User: The target is precorrin-2 dehydrogenase from Caldisphaera: MTHIPLYIDFDGLKVLVIGGGNVGARRSITFLESGAIVTVVASYFNESLLKINDKKLKLIKMEIKKPEDLNELIENNDLIVLTTDNEFINNGIYKIAKEKGKLINNATNSSMGNVIVPFRKKIYDNLEVAVTSLGYTGIAARRSLEKIENCLENDIEIKTLYDSMKEFKKYIKEKIKNPKIRYRLYFEVEKDEIYEKYVKEGKLNEAIERAKEIIKNYIKDMDK

The starting minibinder has 64 residues: DKIRAEILEWDGEGYEPAIVVEEEDEGDSVLYIVREYDPKEKEFFVIYEARTKDKAMKFIRNLN

In silico complex, binder last:
């Protein structure tokens, strides 16, 4: 197993997208939304790209006759994204980019790349789930994510846990300044049987108040 | 004279060529001419010439 899951901050990174069709446009938009500087090289551009007024988007119209035509562009970018159906060009660019130590997402053949872009969904404001089959079956990965999303959105226990811990973390940061002590107290609240019961029952206010009670008791005991 | 690459830029209403790389046949060799659009003059002006496409593209990379 040669892959590990990472969340990478793409703000200010340079992404080179080869191909201006539907796949190229979708990849370009994804990385633009993450704050990347995106250069798209293609002989034509999907209208969705042509309507984007964003200073971080650069469009280069050119015919790619051989992989070496892109040497300077590959060198100047951090991630190379292959989206064309031209296997000869894609494989040649992959080899050049790999030799230069670049990250390579190949949207048409994941075995000729080293980065996988998974299916992902935001469940709550800051909770995300990402699913990949590592190139074996995209349909099963997508449908699995749909089931996970539905399960989590309808789970009163996980929603209550998420919401109550979010409020509790605001409270404890105000009351306890030492981060090592805060870390221990997060664990103490999590294992507390009364808190856990309220979480499982979906009793948000009760869960929050119990978590606060644990902190108040800790502070009182320290004073002794 | 054959257009080999166009760098497109947003002009307020859409993407238009801002830098153009042209291949010019000089009989016994090929010249790559880089032209940049001047919006005040509304014309493309030669800003670089190279004997290889790689040198022309490297020049463009270094403009920004």
């Amino acid at each position: 197993m040669t892959h590990i899951p990472l969340y990478i901050d793409f703000d200010g990174l340079k992404v080179l997208v080869i191909g201006g069709g539907n796949v190229g446009a979708r990849r370009s938009i994804t990385f633009l939304e993450s704050g990347a500087i995106v250069t798209v090289v293609a002989s034509y551009f999907n209208e969705s790209l042509l309507k984007i007024n964003d200073k971080k988007l650069k469009l280069i119209k050119m015919e790619i006759k051989k992989p070496e035509d892109l040497n300077e562009l590959i060198e100047n970018n951090d991630l190379i994204v292959l989206t064309t159906d031209n296997e000869f060009i894609n494989n040649g660019i992959y080899k050049i980019a790999k030799e230069k130590g670049k990250l390579i997402n190949n949207a048409t053949n994941s075995s000729m790349g080293n980065v996988i872009v998974p299916f992902r969904k935001k469940i709550y404001d800051n909770l995300e789930v990402a699913v990949t089959s590592l190139g074996y079956t995209g349909i099963a990965a997508r449908r699995s994510l749909e089931k996970i999303e539905n399960c989590l959105e309808n789970d009163i226990e996980i929603k209550t846990l998420y919401d109550s811990m979010k409020e509790f973390k605001k409270y404890i940061k105000e009351k306890i300044k030492n981060p090592k002590i805060r870390y221990r107290l997060y664990f103490e609240v999590e294992k507390d049987e009364i808190y856990e019961k309220y979480v499982k029952e979906g009793k948000l206010n009760e869960a929050i108040e119990r978590a606060k009670e644990i902190i108040k008791n800790y502070i009182k005991d320290m004073d002794k | 004279d054959k257009i080999r690459a166009e760098i497109l830029e947003w002009d307020g209403e859409g993407y238009e060529p801002a830098i153009v790389v042209e291949e010019e046949d000089e009989g016994d060799s090929v010249l790559y001419i880089v032209r940049e659009y001047d919006p005040k003059e509304k014309e493309f002006f030669v800003i670089y010439e190279a004997r290889t496409k790689d040198k022309a593209m490297k020049f463009i990379r270094n403009l920004n």

Where do they meet?

Advisor: The binder's first strand pairs with a target strand through backbone hydrogen bonds to Leu59 and Lys61. Around this pairing, binder side chains cover the target's hydrophobic Phe45, Leu50, Ile52, Leu59, Ile60 and Met62, while the binder's helix faces target Asp69, Glu72 and Asn76. All structures and binding effects here are computed, not measured.

User: Might the p.Tyr15Leu design be expected to bind the target more poorly?

Advisor: Yes, poorer binding is expected. Tyr15, on the binder's second strand, rests against target Leu50 and Leu59 and hydrogen-bonds to the Ile52 backbone. Leucine is shorter and lacks the hydroxyl, which may explain why no reliable binding arrangement emerges.

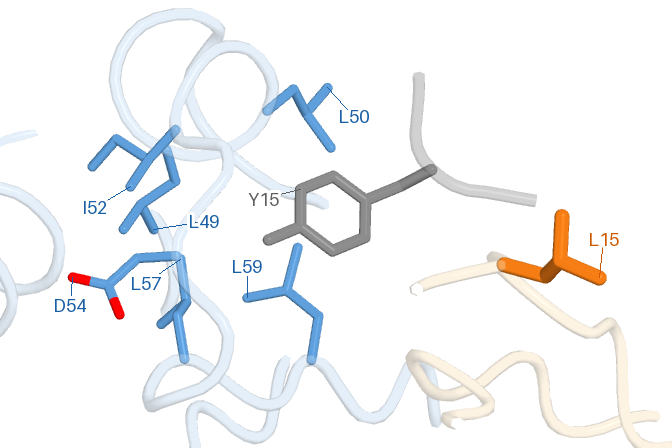
Binder p.Tyr15Leu near target Leu50, Ile52 and Leu59, with the old side chain gray, the new one orange and target residues blue. Each close-up shows one of several predicted models, with close polar atoms joined by dashes; the description keeps to bonds found in a majority of the models.

User: p.Ala5Leu/p.Ile7Val: keep or toss, binding-wise?

Advisor: Keep; predicted binding improves greatly, and this becomes the parent sequence. On the binder's first strand, Ala5 reaches only target Met62, whereas Leu5 also covers Ile60. Binder Ile7 sits against Ile60, but Val7 merely grazes it and Leu59. Binder Lys53 also settles against target Asp69. Fuller hydrophobic coverage plausibly helps, though neither substitution is tested alone.

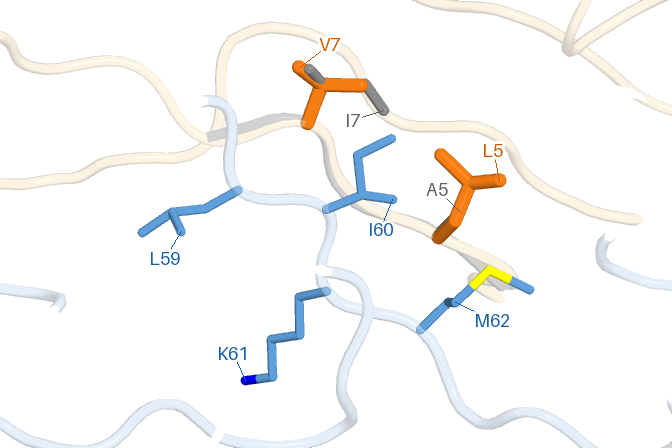
Binder p.Ala5Leu/p.Ile7Val beside target Leu59, Ile60 and Met62.

User: What's the binding verdict on p.Tyr15Val/p.Lys58Asn?

Advisor: Unfavorable: much weaker predicted binding, with no dependable placement. Valine probably cannot span the tyrosine's hydrophobic patch, and asparagine removes a positive charge from the binder's helix beside target Glu72. Either could contribute.

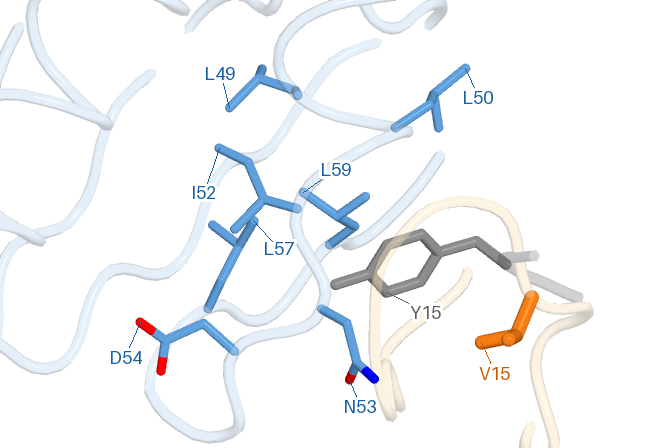
Binder p.Tyr15Val near target Leu50, Ile52 and Leu59.

User: Would you expect p.Tyr15Leu to destabilise the complex formed by the current parent sequence?

Advisor: Yes, it is likely destabilised severely, and the binder's position becomes uncertain. The improved first strand apparently cannot compensate for losing the tyrosine's ring and hydrogen bond.

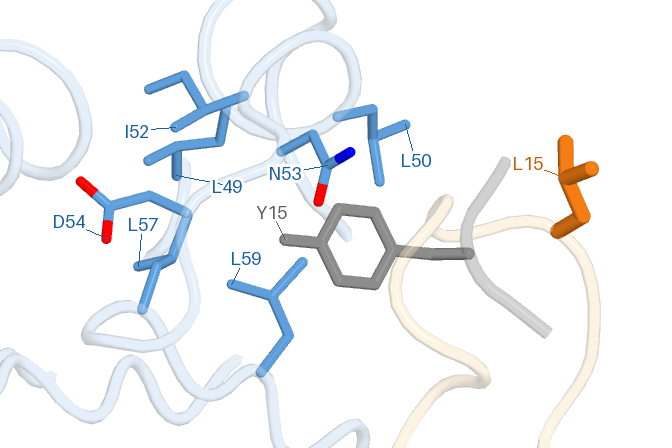
Binder p.Tyr15Leu with target Leu50, Ile52, Asn53 and Leu59.

User: Is the effect of p.Leu5Lys on affinity positive, negative, or null?

Advisor: Strongly negative in the prediction, which yields no convincing complex. Binder Leu5 lies across target Ile60 and Met62. Lysine would bring a charge to that nonpolar surface, where shedding its surrounding water is probably costly.

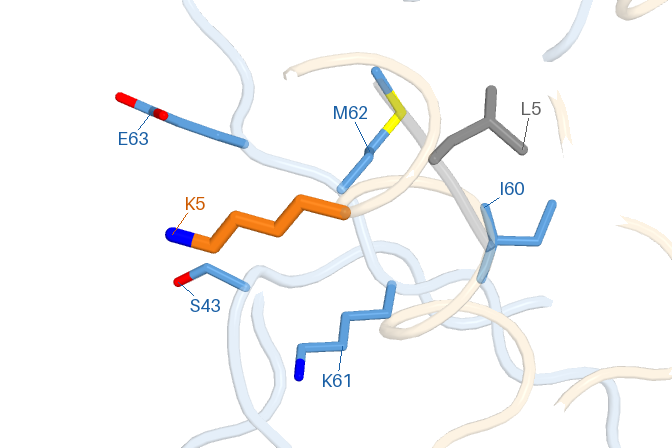
Binder p.Leu5Lys near target Ile60 and Met62.

User: Might p.Leu8Ala/p.Arg61Pro be expected to bind more poorly?

Advisor: Yes, far poorer binding is expected, without a trustworthy docking position. In the parent sequence, Leu8 covers target Phe45 and Leu59, while Arg61 forms a salt bridge with target Glu72 and touches Asn76. Alanine offers less hydrophobic surface, and proline removes the charge and can distort a helix. This design alone cannot separate those effects.

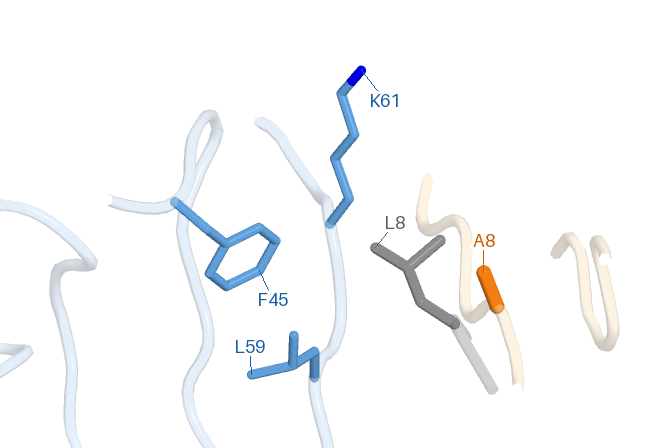
Binder p.Leu8Ala near target Phe45 and Leu59.

User: p.Arg61Pro by itself: keep or toss?

Advisor: Either; predicted binding is about the same, so the parent sequence stays. Pro61 makes no lasting target contact, although binder Asn62 gains a backbone hydrogen bond with target Lys58, and binder Asp54 meets the similarly charged target Glu72. The salt bridge seems dispensable, which points to p.Leu8Ala as the main problem in the previous pair.

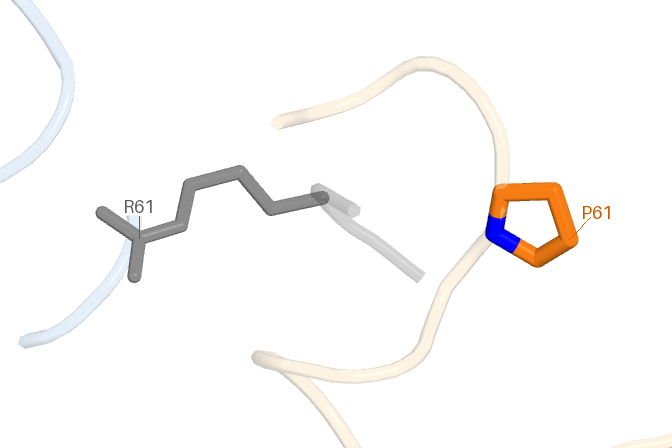
Binder p.Arg61Pro, with no target residue near enough to draw.

User: What's the verdict on p.Trp10Gln?

Advisor: Unfavorable: weaker modelled binding. Trp10, on the binder's first strand, leans on the target loop at Ile52 and Asn53. Glutamine still touches Asn53 and hydrogen-bonds to the Ile52 backbone, but that apparently cannot replace a broad ring. Binder Lys53 also loses its packing against target Asp69.

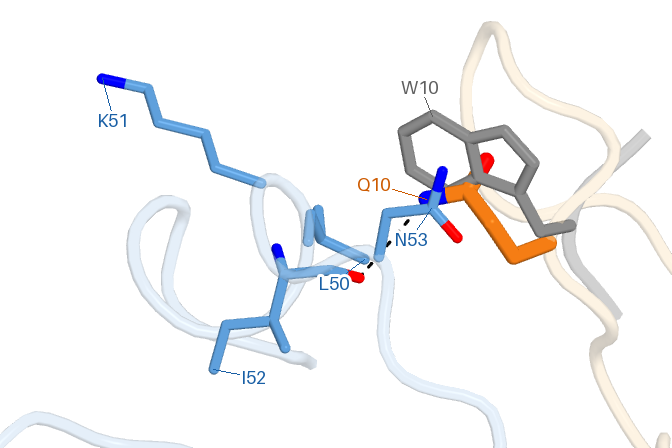
Binder p.Trp10Gln beside target Ile52 and Asn53.

User: Would you expect p.Glu6Asp/p.Met57Ala to destabilise the complex?

Advisor: Yes, it is likely destabilised greatly, with no well-defined binding mode. Binder Glu6 pairs backbone to backbone with target Lys61, and aspartate generally suits strands less well. Met57, on the binder's helix, lies against target Glu72 and Leu73, which alanine may not reach from there. The responsibility could lie with either or both.

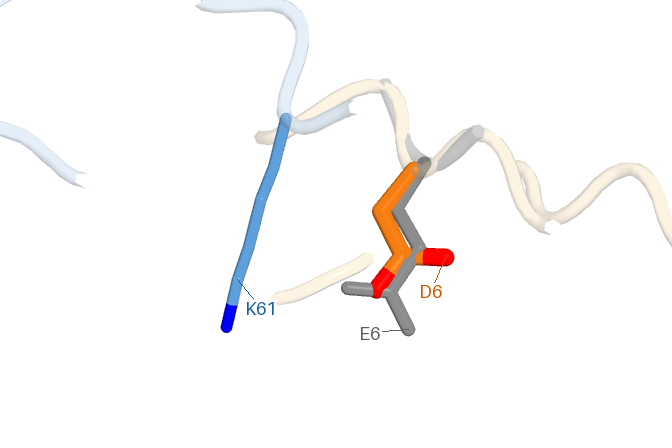
Binder p.Glu6Asp beside target Lys61.

User: Is the effect of p.Trp10Gln/p.Tyr15Asn on affinity positive, negative, or null?

Advisor: Negative, by a large predicted margin. Both aromatic residues around target Ile52 become smaller, polar amides, and the binder cannot be placed reliably. The drop exceeds that for p.Trp10Gln alone, suggesting that losing Tyr15 adds to the damage.

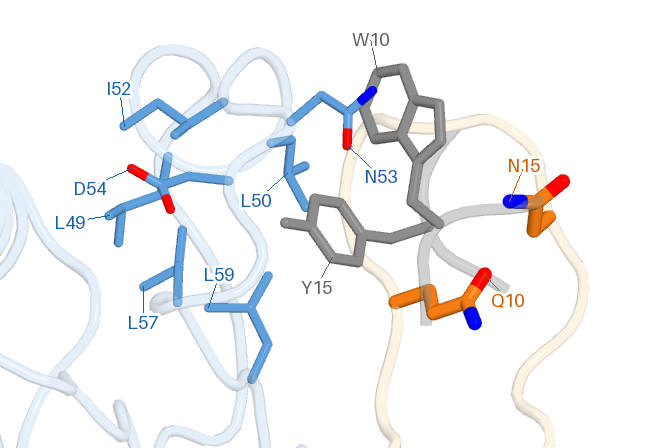
Binder p.Trp10Gln/p.Tyr15Asn near target Leu50, Ile52, Asn53 and Leu59.

User: Might p.Arg61Ala be expected to bind more poorly?

Advisor: No; it is expected to bind better, and becomes the parent sequence. Ala61 gives up the salt bridge but nestles against target Glu72 and Leu73, with a backbone hydrogen bond to Asn76. A small, helix-friendly residue may let the helices fit together more snugly, a benefit proline does not provide.

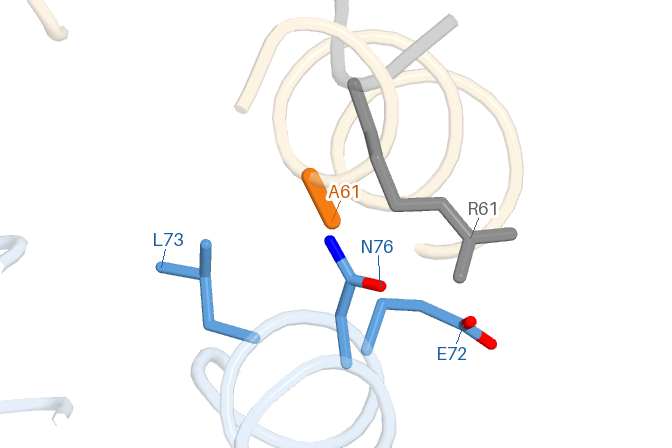
Binder p.Arg61Ala beside target Glu72, Leu73 and Asn76.

User: p.Arg4Tyr/p.Tyr15Gln: keep or toss?

Advisor: Toss; computed binding worsens sharply, leaving the complex ill-defined. Binder Arg4 only brushes target Lys61 and Met62, whereas Tyr15 now fits against target Leu50, Ile52 and Leu59. Losing that ring is the likelier cause, although the pair does not prove it.

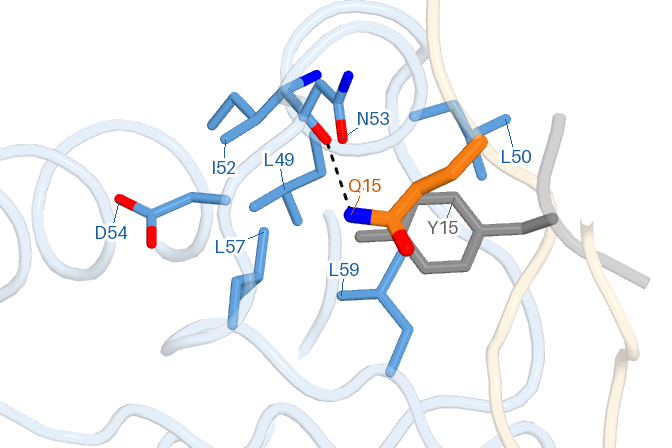
Binder p.Tyr15Gln near target Leu50, Ile52 and Leu59.

User: What's the binding verdict on p.Glu6Leu?

Advisor: Unfavorable: weaker binding is predicted. Leu6 retains the backbone bond to target Lys61 and adds packing there, while binder Met57 gains contact with target Met62. Those gains do not explain the result. Removing a negative charge near Lys61 might matter, as might binder Arg4 approaching the likewise positive target Lys65.

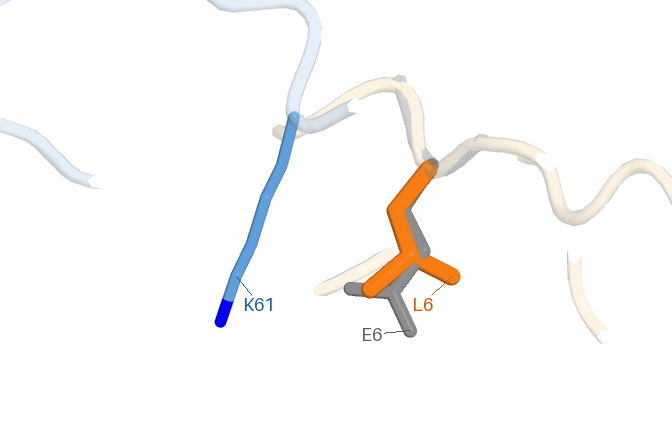
Binder p.Glu6Leu beside target Lys61.

User: Would you expect p.Tyr15Pro to destabilise the complex?

Advisor: Yes, major destabilisation is predicted, and no credible arrangement appears. Proline has neither the aromatic ring nor the hydroxyl that reaches the target's Ile52 backbone, and it may also disrupt the binder's second strand.

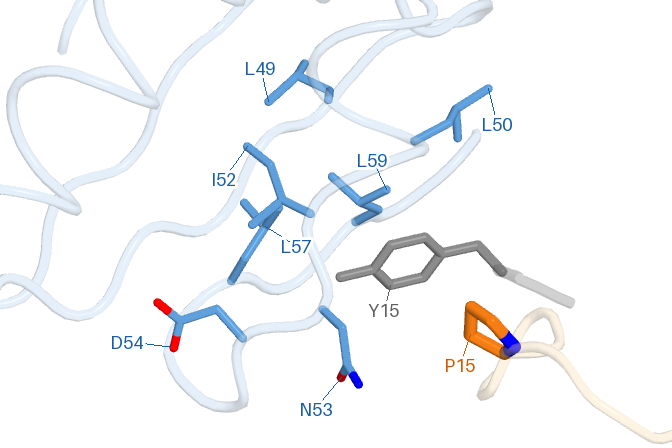
Binder p.Tyr15Pro near target Leu50, Ile52 and Leu59.

User: Is the effect of p.Ile3Phe on affinity positive, negative, or null?

Advisor: Positive, as modelled, making this the parent sequence. Ile3, in the loop before the binder's first strand, has no consistent target contact, while Phe3 reaches target Met62. Aromatic rings pack well against methionine, so this plausibly extends the hydrophobic patch beside binder Leu5.

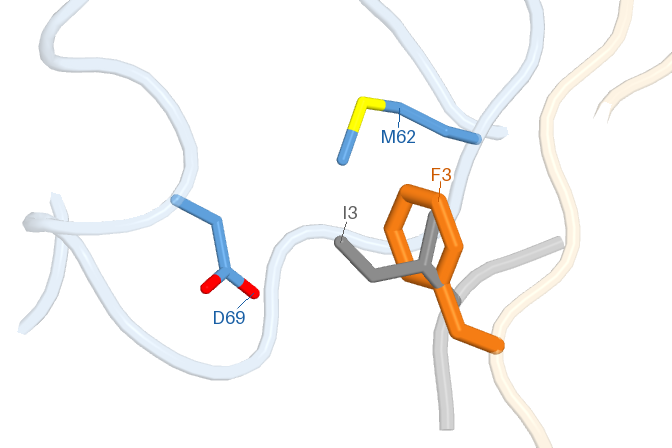
Binder p.Ile3Phe with target Met62 and Asp69.

User: Might p.Arg4Trp/p.Ala61Met be expected to bind more poorly?

Advisor: Yes, poorer binding is expected. Binder Trp4 gains contact with target Met62, but Phe3 loses it. Binder Met61 touches target Leu73 and Asn76 without alanine's Glu72 contact or backbone hydrogen bond, and binder Asp54 approaches the negative Glu72. Added bulk at either site may disturb the fit.

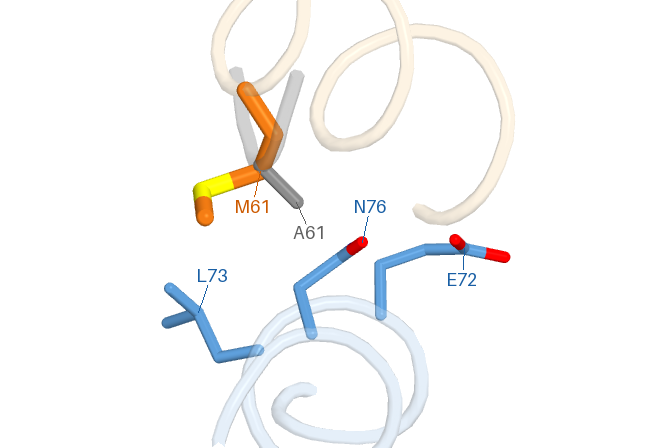
Binder p.Ala61Met beside target Glu72, Leu73 and Asn76.

User: p.Tyr15Phe/p.Lys58Glu: keep or toss?

Advisor: Toss; predicted binding worsens. Phe15 covers target Leu50, Leu57 and Leu59 but loses the hydrogen bond to Ile52. Glu58 still touches target Glu72, now with a like charge, and binder Met57 loses its contact there. Both the missing hydroxyl and repulsion are plausible costs.

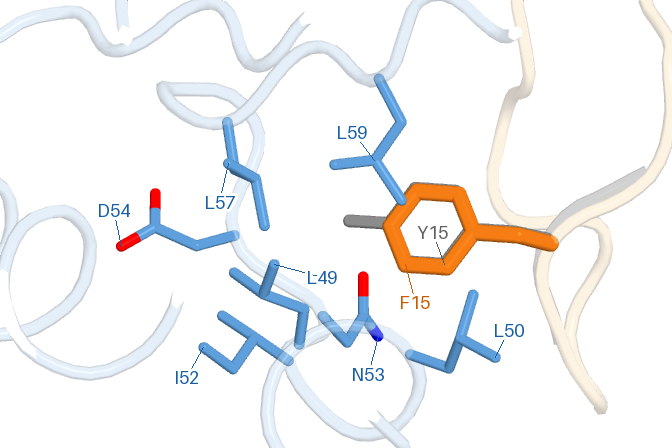
Binder p.Tyr15Phe among target Leu50, Ile52, Leu57 and Leu59.

User: What's the verdict on p.Trp10Tyr?

Advisor: Unfavorable: weaker computed binding. In this parent sequence, Trp10 spans target Lys51, Ile52 and Asn53, while tyrosine reaches only Asn53. Being aromatic seems insufficient; the breadth of tryptophan's double ring probably matters.

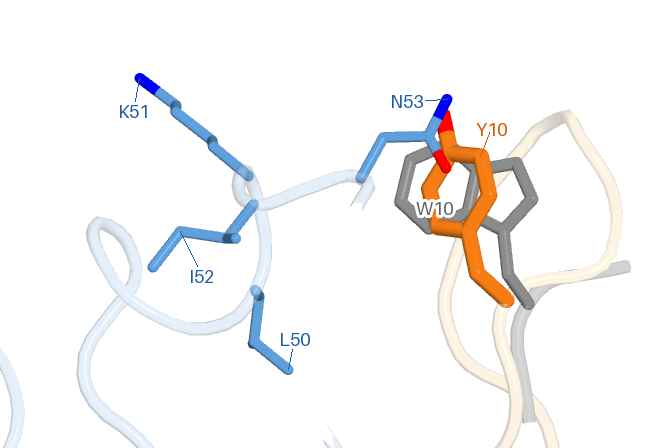
Binder p.Trp10Tyr beside target Lys51, Ile52 and Asn53.

User: Which design comes out best overall?

Advisor: The one carrying p.Ile3Phe/p.Ala5Leu/p.Ile7Val/p.Arg61Ala, which has a confidently modelled interface and far better predicted binding than the start. Its sequence is: DKFRLEVLEWDGEGYEPAIVVEEEDEGDSVLYIVREYDPKEKEFFVIYEARTKDKAMKFIANLN

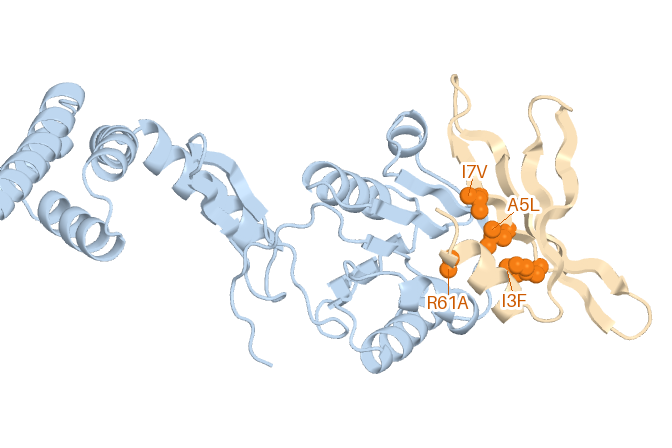
The whole final complex, with the target pale blue, the binder pale orange and side chains that differ from the start as orange spheres.

User: What does this target want from a binder?

Advisor: The predictions favor a paired strand surrounded by hydrophobic side chains. Binder Glu6 and Leu8 supply the backbone bonds, with glutamate preferred over leucine at position 6. Phe3 covers target Met62, Leu5 covers target Ile60 and Met62, and Leu8 covers target Phe45 and Leu59. Around the target's Ile52 loop, they favor a broad tryptophan at binder position 10 and a tyrosine at 15, which offers both a ring and a hydrogen bond.

On the binder's helix, they favor a small alanine at 61 against target Glu72 and Leu73. The best design also retains Lys53 opposite target Asp69, Met57 and Lys58 against target Glu72, and Asn62 bonded to target Asn76, though none is tested individually.

They argue against lysine at binder position 5, smaller residues at 10 and every replacement tried at 15. Less certainly, because the evidence comes from paired substitutions, they also discourage trimming Leu8 or Met57, adding bulk at 4 or 61, and placing an acid at 58.